# Nanobody design against a Pomacentridae pyrin domain-containing protein

The target is a pyrin domain-containing protein from Pomacentridae, possibly a single domain of it.

Target sequence: MTTPKEILLRTLEELGKEEFDKFKWYLNQEGVLEDFKSIPKSRLEDANRVNTVDQMVQINGTTNAIKVTEKVLMKMNKIELVRKISRTIKECTGK

Starting nanobody, numbered sequentially along its chain: EVQLVESGGGLVQAGGSLRLSCVASGIDSDLDLMAWYRQPPGNERDWVATIQILGTIYADSVKGRFTVSRDNAKNTLYLQMNSLEPEDTATYYCWDIERDIWGQGTLVTVSS

Here is the predicted structure of the unmutated complex.
Amino acid sequence: MTTPKEILLRTLEELGKEEFDKFKWYLNQEGVLEDFKSIPKSRLEDANRVNTVDQMVQINGTTNAIKVTEKVLMKMNKIELVRKISRTIKECTGK
Amino acid sequence: EVQLVESGGGLVQAGGSLRLSCVASGIDSDLDLMAWYRQPPGNERDWVATIQILGTIYADSVKGRFTVSRDNAKNTLYLQMNSLEPEDTATYYCWDIERDIWGQGTLVTVSS
């Protein structure tokens, strides 16, 4: 069974370097993520994909880390990754 | 085949409310990943909300004013739009993201 952190990690591994840097940039933006907590730049600037997943879960919790990821991916127009997350969640819930 | 038909658009004064419907037909399984988008006149389509298994996420510009709901018996998605502003004027589309199928759109005009 795929864990929430594994879903997030696989998603971030699909991003190239420039895309991953932009993803982290969005995580730091105040007011862009509405009810989600932004992640301070100091926790992100040298973070690899694993570290970033851990930060998202630590700051916002597991369910909200997935929602934050989906919101940022929608803003980045990364629709195929959003589809992949949805399919993986569906498989894990037995739907 | 899956088809999406939006309805419920129209002219409303600022501060008013509208409820949009998106009726899905030809489906053999749940609609697990759906979205509402809008296209203001002369502009690109803007994301409004995404509906998926863990819940709904909303664009910042509509959070608190718009609510998505679903009637599984009718295979219908709803977008309840409250406290409408002239900036909400747009053609509203539902999108089956997984199948990449769009509805025809329904026009919402918010007068000042």

All structures and binding effects here are computed predictions, not measurements.

## 1. Positions 33 and 59

With L to S at position 33 (CDR1) and A to K at position 59 (CDR2), the binder is predicted to underperform the running best, the starting design. Binder L33 originally rests against target V82, R83 and S86, while A59 has no consistent partner. The variant yields no reliable pose. Lost hydrophobic packing or added positive charge could be responsible, and neither change is kept.

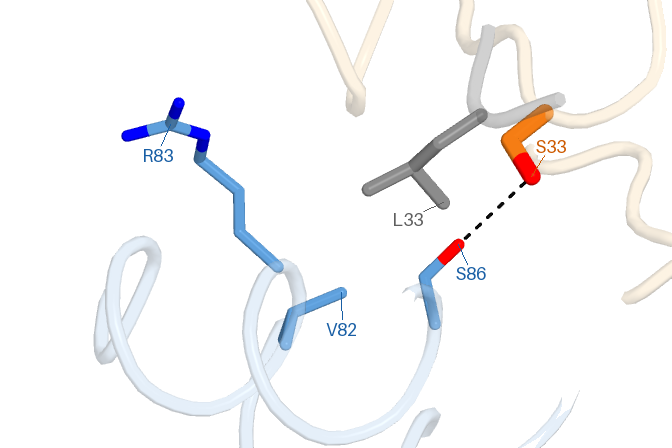
L to S at position 33 beside target V82, R83 and S86, with old side chains gray, new ones orange and target residues blue. Only one of the repeated predictions is pictured each time, with dashes for its possible hydrogen bonds; the description keeps to bonds found in a majority of the models.

## 2. Position 53

Predicted affinity is roughly maintained with I to L at position 53, in CDR2. Both side chains lie against target I89 and K90, suggesting that either branching pattern fits. The starting design remains the running best.

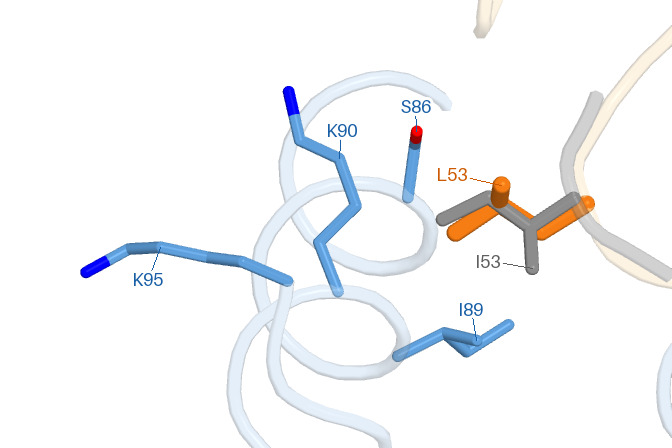
I to L at position 53, with target S86, I89, K90 and K95.

## 3. Position 54

L to G at position 54, in CDR2, is a predicted loss for binding. The leucine touches target I66 and I89, and without it the binder's placement is uncertain. Glycine probably leaves this hydrophobic patch uncovered and may loosen the loop. Leucine stays.

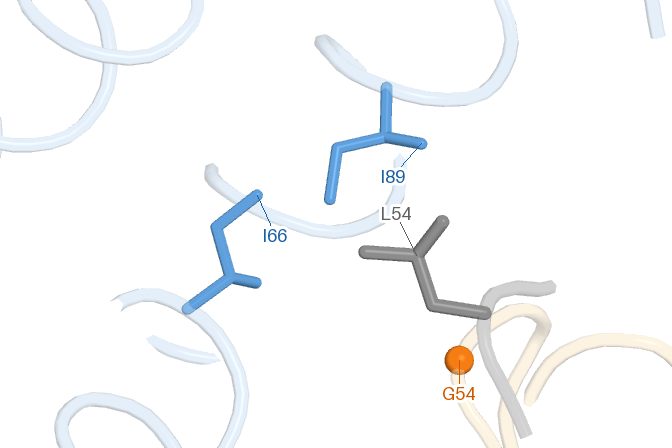
L to G at position 54, with target I66 and I89.

## 4. Positions 98 and 100

The variant with E to L at position 98 and D to E at position 100, both in CDR3, shows reduced predicted binding. Binder E98 originally grazes target R83, R87 and K90, and binder D100 grazes R83. No dependable pose emerges. Removing an acid near basic residues may hurt, but the effects cannot be separated. Both changes are dropped.

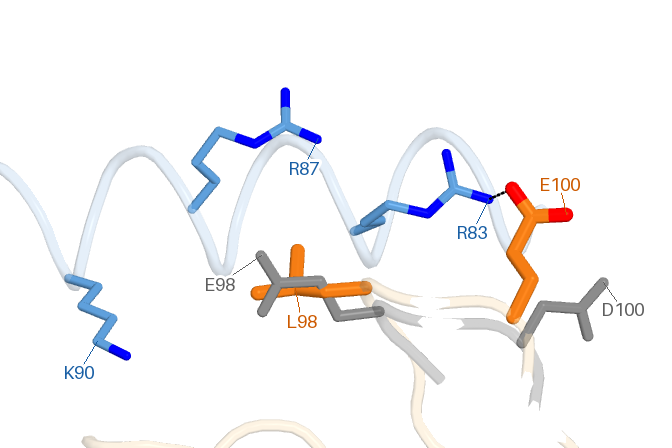
E to L at position 98 and D to E at position 100, with target R83, R87 and K90.

## 5. Position 50

With T to F at position 50, in CDR2, modelled binding holds steady. Threonine hardly reaches target M74, whereas the ring meets both M74 and V82. Among other shifts, binder Y37 loses M74 and binder L33 loses V82, so the ring may merely take over its neighbours' packing. Threonine stays.

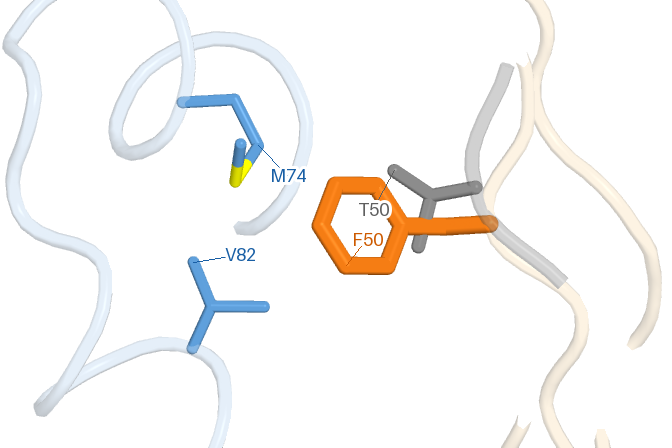
T to F at position 50, with target M74 and V82.

## 6. Position 53

With I to E at position 53, the binder is expected to match the running best. The side chain leaves target I89 and K90 to lie against K95. These basic surroundings may compensate for the lost hydrophobic contact, although no salt bridge appears. The change is not adopted.

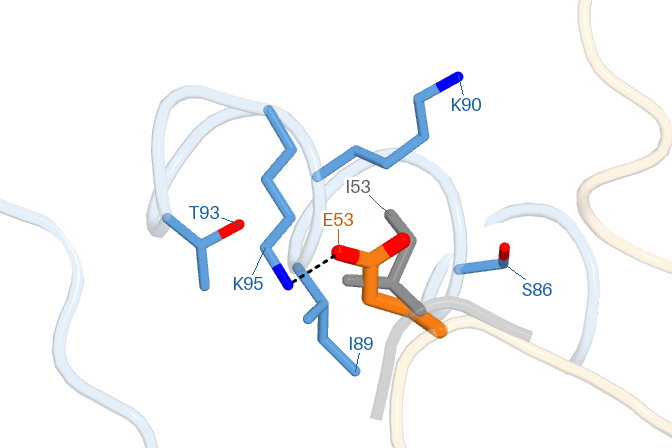
I to E at position 53, with target S86, I89, K90, T93 and K95.

## 7. Position 57

Computed affinity stays about level with I to F at position 57, in CDR2. Isoleucine sits against target E70 and K71, while phenylalanine meets K67 instead. Binder D60 also loses its salt bridge to target K71. The ring seems tolerated without net benefit, so isoleucine stays.

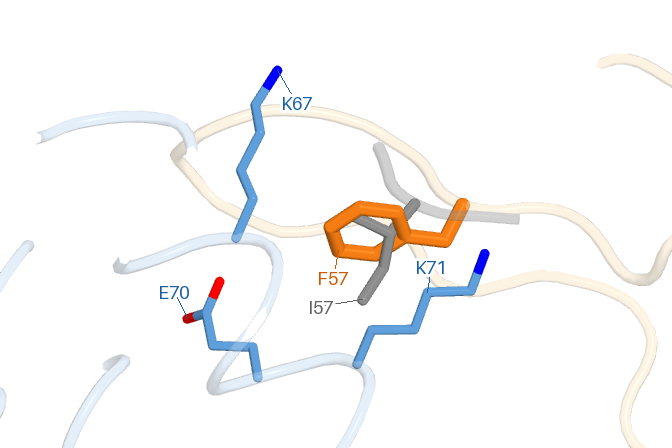
I to F at position 57, with target K67, E70 and K71.

## 8. Position 52

Q to S at position 52, in CDR2, is a large predicted gain for binding. Serine preserves glutamine's hydrogen bond to target E70 without pressing against that residue. Binder I57 gains contact with target F36, and binder D60 no longer sits near the like-charged target E34. A subtle reseating may help, though these shifts do not clearly explain so large an effect. This becomes the running best.

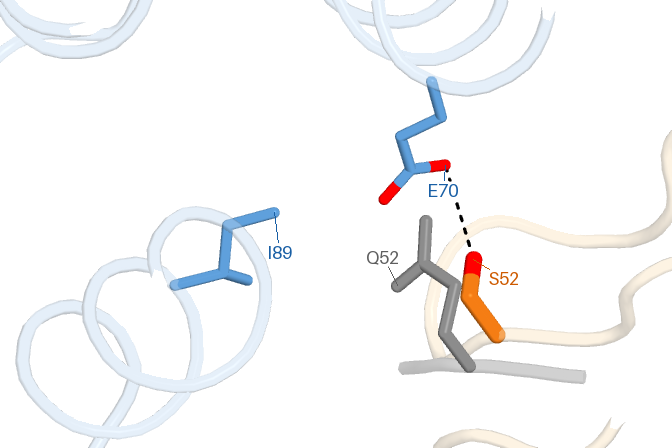
Q to S at position 52, with target E70 and I89.

## 9. Position 30

The variant with D to L at position 30, in CDR1, shows reduced binding in the model. Aspartate forms a salt bridge with target K95, while leucine finds no lasting partner. Binder S52 also loses its hydrogen bond to target E70, suggesting that the charge pair helps position the binder. Aspartate stays.

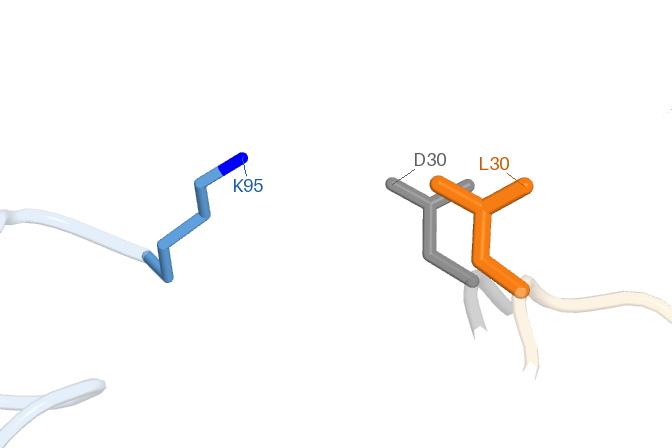
D to L at position 30, with target K95.

## 10. Position 52

With S to Y at position 52, predicted binding is essentially unchanged. The hydrogen bond to target E70 gives way to packing against E70 and V82. Elsewhere, binder E98 pairs with target R87, but binder D30 loses target K95, and binder Y37 and W47 lose target M74. These trades may cancel out. Serine stays, though the site evidently accommodates a large residue.

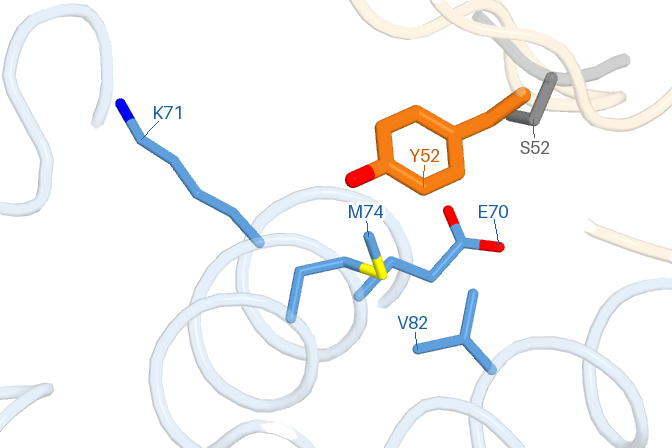
S to Y at position 52, with target E70, K71, M74 and V82.

## 11. Positions 53 and 56

With I to L at position 53 and T to S at position 56, both in CDR2, the binder is predicted to outbind the running best. Binder I53 now touches only target K90, whereas leucine also reaches I89 and K95. Position 56 just brushes target K67 either way. Broader packing may help, but leucine alone made little difference in the starting design, so neither change earns sole credit. Both enter the running best.

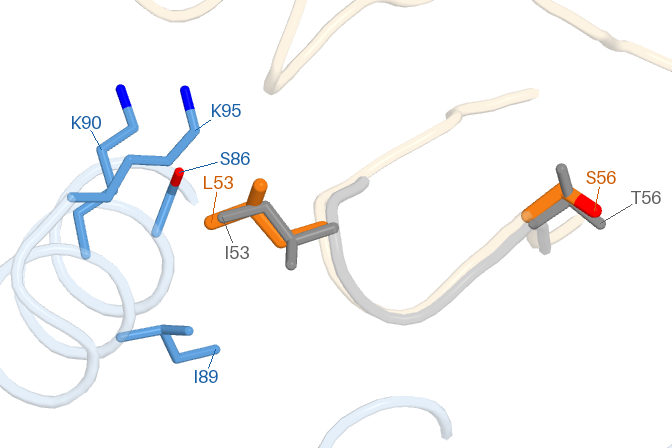
I to L at position 53 and T to S at position 56, with target S86, I89, K90 and K95.

## 12. Position 52

Predicted affinity falls sharply with S to N at position 52. Both residues hydrogen-bond to target E70, although binder W47 loses target K75 and binder L54 loses target K67. The contacts do not explain so steep a drop, nor does size alone, since tyrosine was tolerated. Serine stays.

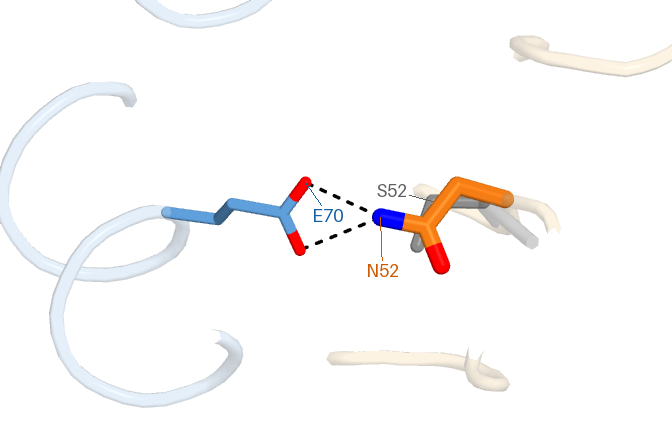
S to N at position 52, with target E70.

## 13. Position 57

I to D at position 57 is a computed loss for binding. Isoleucine spans target K67, E70 and K71, while aspartate retains only K71, adding a salt bridge. Framework residues Y37 and W47 also lose target M74. The charge pair probably cannot replace the nonpolar surface that isoleucine or phenylalanine offers, and target E70 may repel the acid. Isoleucine stays.

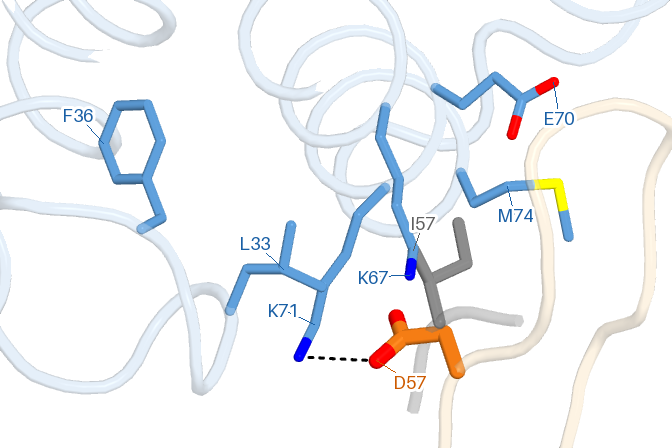
I to D at position 57, with target L33, F36, K67, E70, K71 and M74.

## 14. Position 53

The variant with L to K at position 53 shows greatly reduced predicted binding. Leucine nestles against target I89, K90 and K95, whereas the lysine variant has no trustworthy pose. Since glutamate was tolerated here, repulsion from the target's lysines is a likelier cause than polarity itself. Leucine stays.

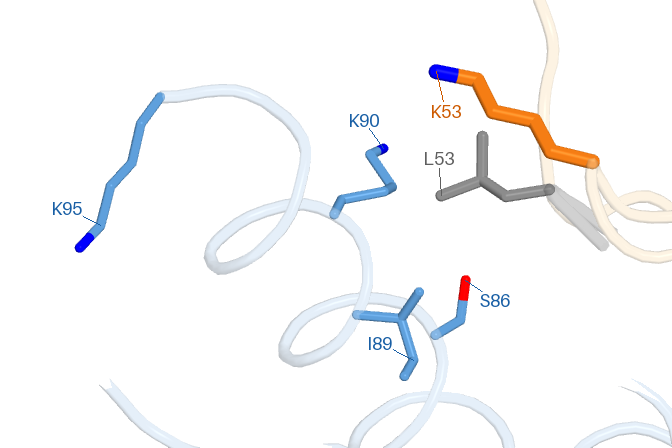
L to K at position 53, with target S86, I89, K90 and K95.

## 15. Position 58

With Y to F at position 58, in CDR2, expected binding holds steady. Both residues hydrogen-bond to target K71 through the binder's backbone, which probably makes the hydroxyl dispensable. The running best keeps tyrosine.

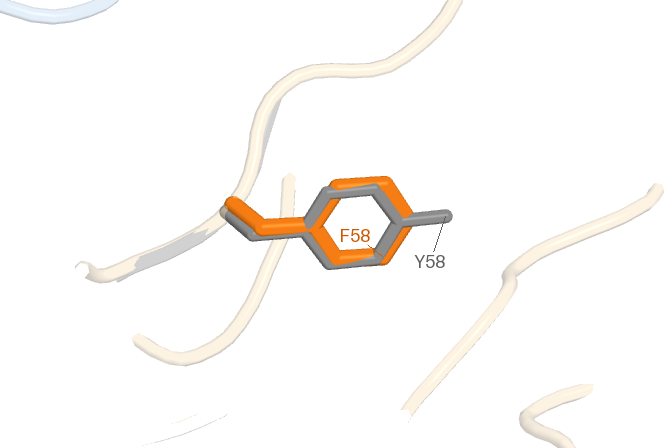
Y to F at position 58, with no target residue near enough to draw.

## 16. Position 32

With D to E at position 32, in CDR1, the binder is predicted to fall short of the running best. Aspartate forms salt bridges with target K90 and K95, but glutamate keeps only K90. Binder D30 and L53 also lose target K95, and binder E98 loses its bridge to K90. The extra methylene seems to disturb this network, so aspartate stays.

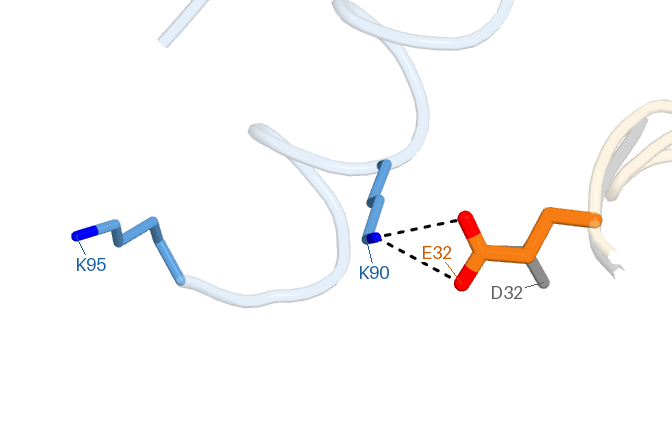
D to E at position 32, with target K90 and K95.

## 17. Position 54

Modelled affinity increases with L to F at position 54. Both residues contact target I66, K67 and I89, but the ring may cover them more fully, consistent with the predicted loss for glycine. Binder E98 gains a hydrogen bond to target S86. Binder K63 trades its salt bridge with target D35 for a hydrogen bond to the backbone of target G31. This becomes the running best.

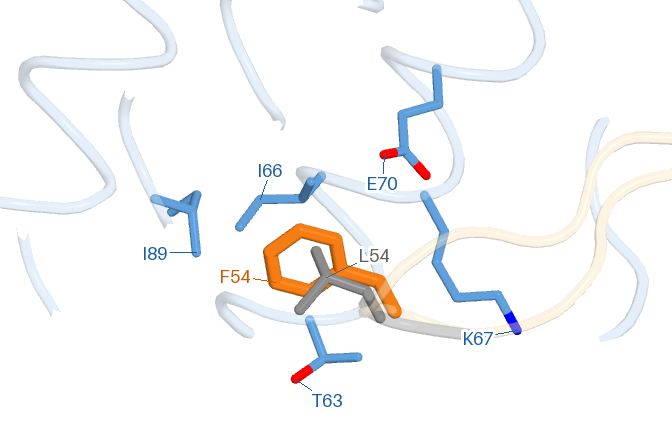
L to F at position 54, with target T63, I66, K67, E70 and I89.

## The resulting design

The best design overall carries Q to S at position 52, I to L at position 53, L to F at position 54 and T to S at position 56. It is predicted to bind far better than the start, with a confidently modelled interface.

Final sequence: EVQLVESGGGLVQAGGSLRLSCVASGIDSDLDLMAWYRQPPGNERDWVATISLFGSIYADSVKGRFTVSRDNAKNTLYLQMNSLEPEDTATYYCWDIERDIWGQGTLVTVSS

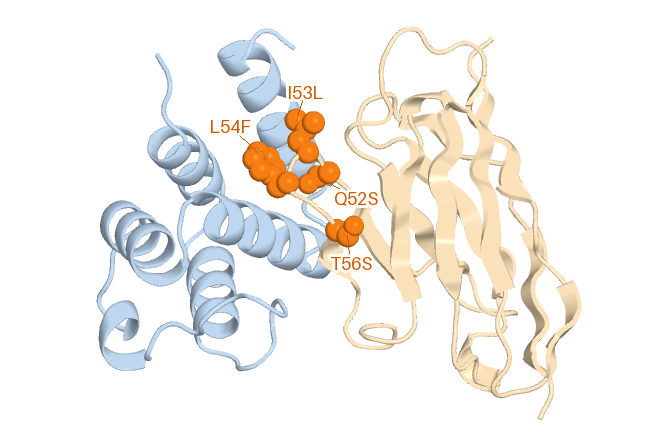
The final complex, with the target pale blue, the binder pale orange and side chains that differ from the start as orange spheres.

## What this target wants

The predictions favor nonpolar packing on the target's helices, led by CDR2. Binder position 54 does best with phenylalanine over target I66, K67 and I89. Position 57 suits isoleucine or phenylalanine, and position 53 suits leucine, kept together with S56. Position 52 favors serine hydrogen-bonded to target E70, with tyrosine a comparable alternative.

Acidic binder residues complement the target's lysines. The predictions support aspartate at positions 30 and 32, although the D30 bridge to target K95 is not evident in the final model. There, binder D32 and E98 pair with target K90, and binder D60 with target K71 and K75.

Further packing comes from binder L33 on target V82, Y37 and W47 on M74, W95 on I79, and I97 on M74 and R83. None of these binder residues is changed alone, so their individual importance is unknown.

Above all, the predictions disfavor asparagine at binder position 52 and lysine at 53, followed by glycine at 54, aspartate at 57, leucine at 30 and glutamate at 32. Neither a preserved hydrogen bond nor a new salt bridge guarantees that predicted binding survives when neighbouring contacts shift.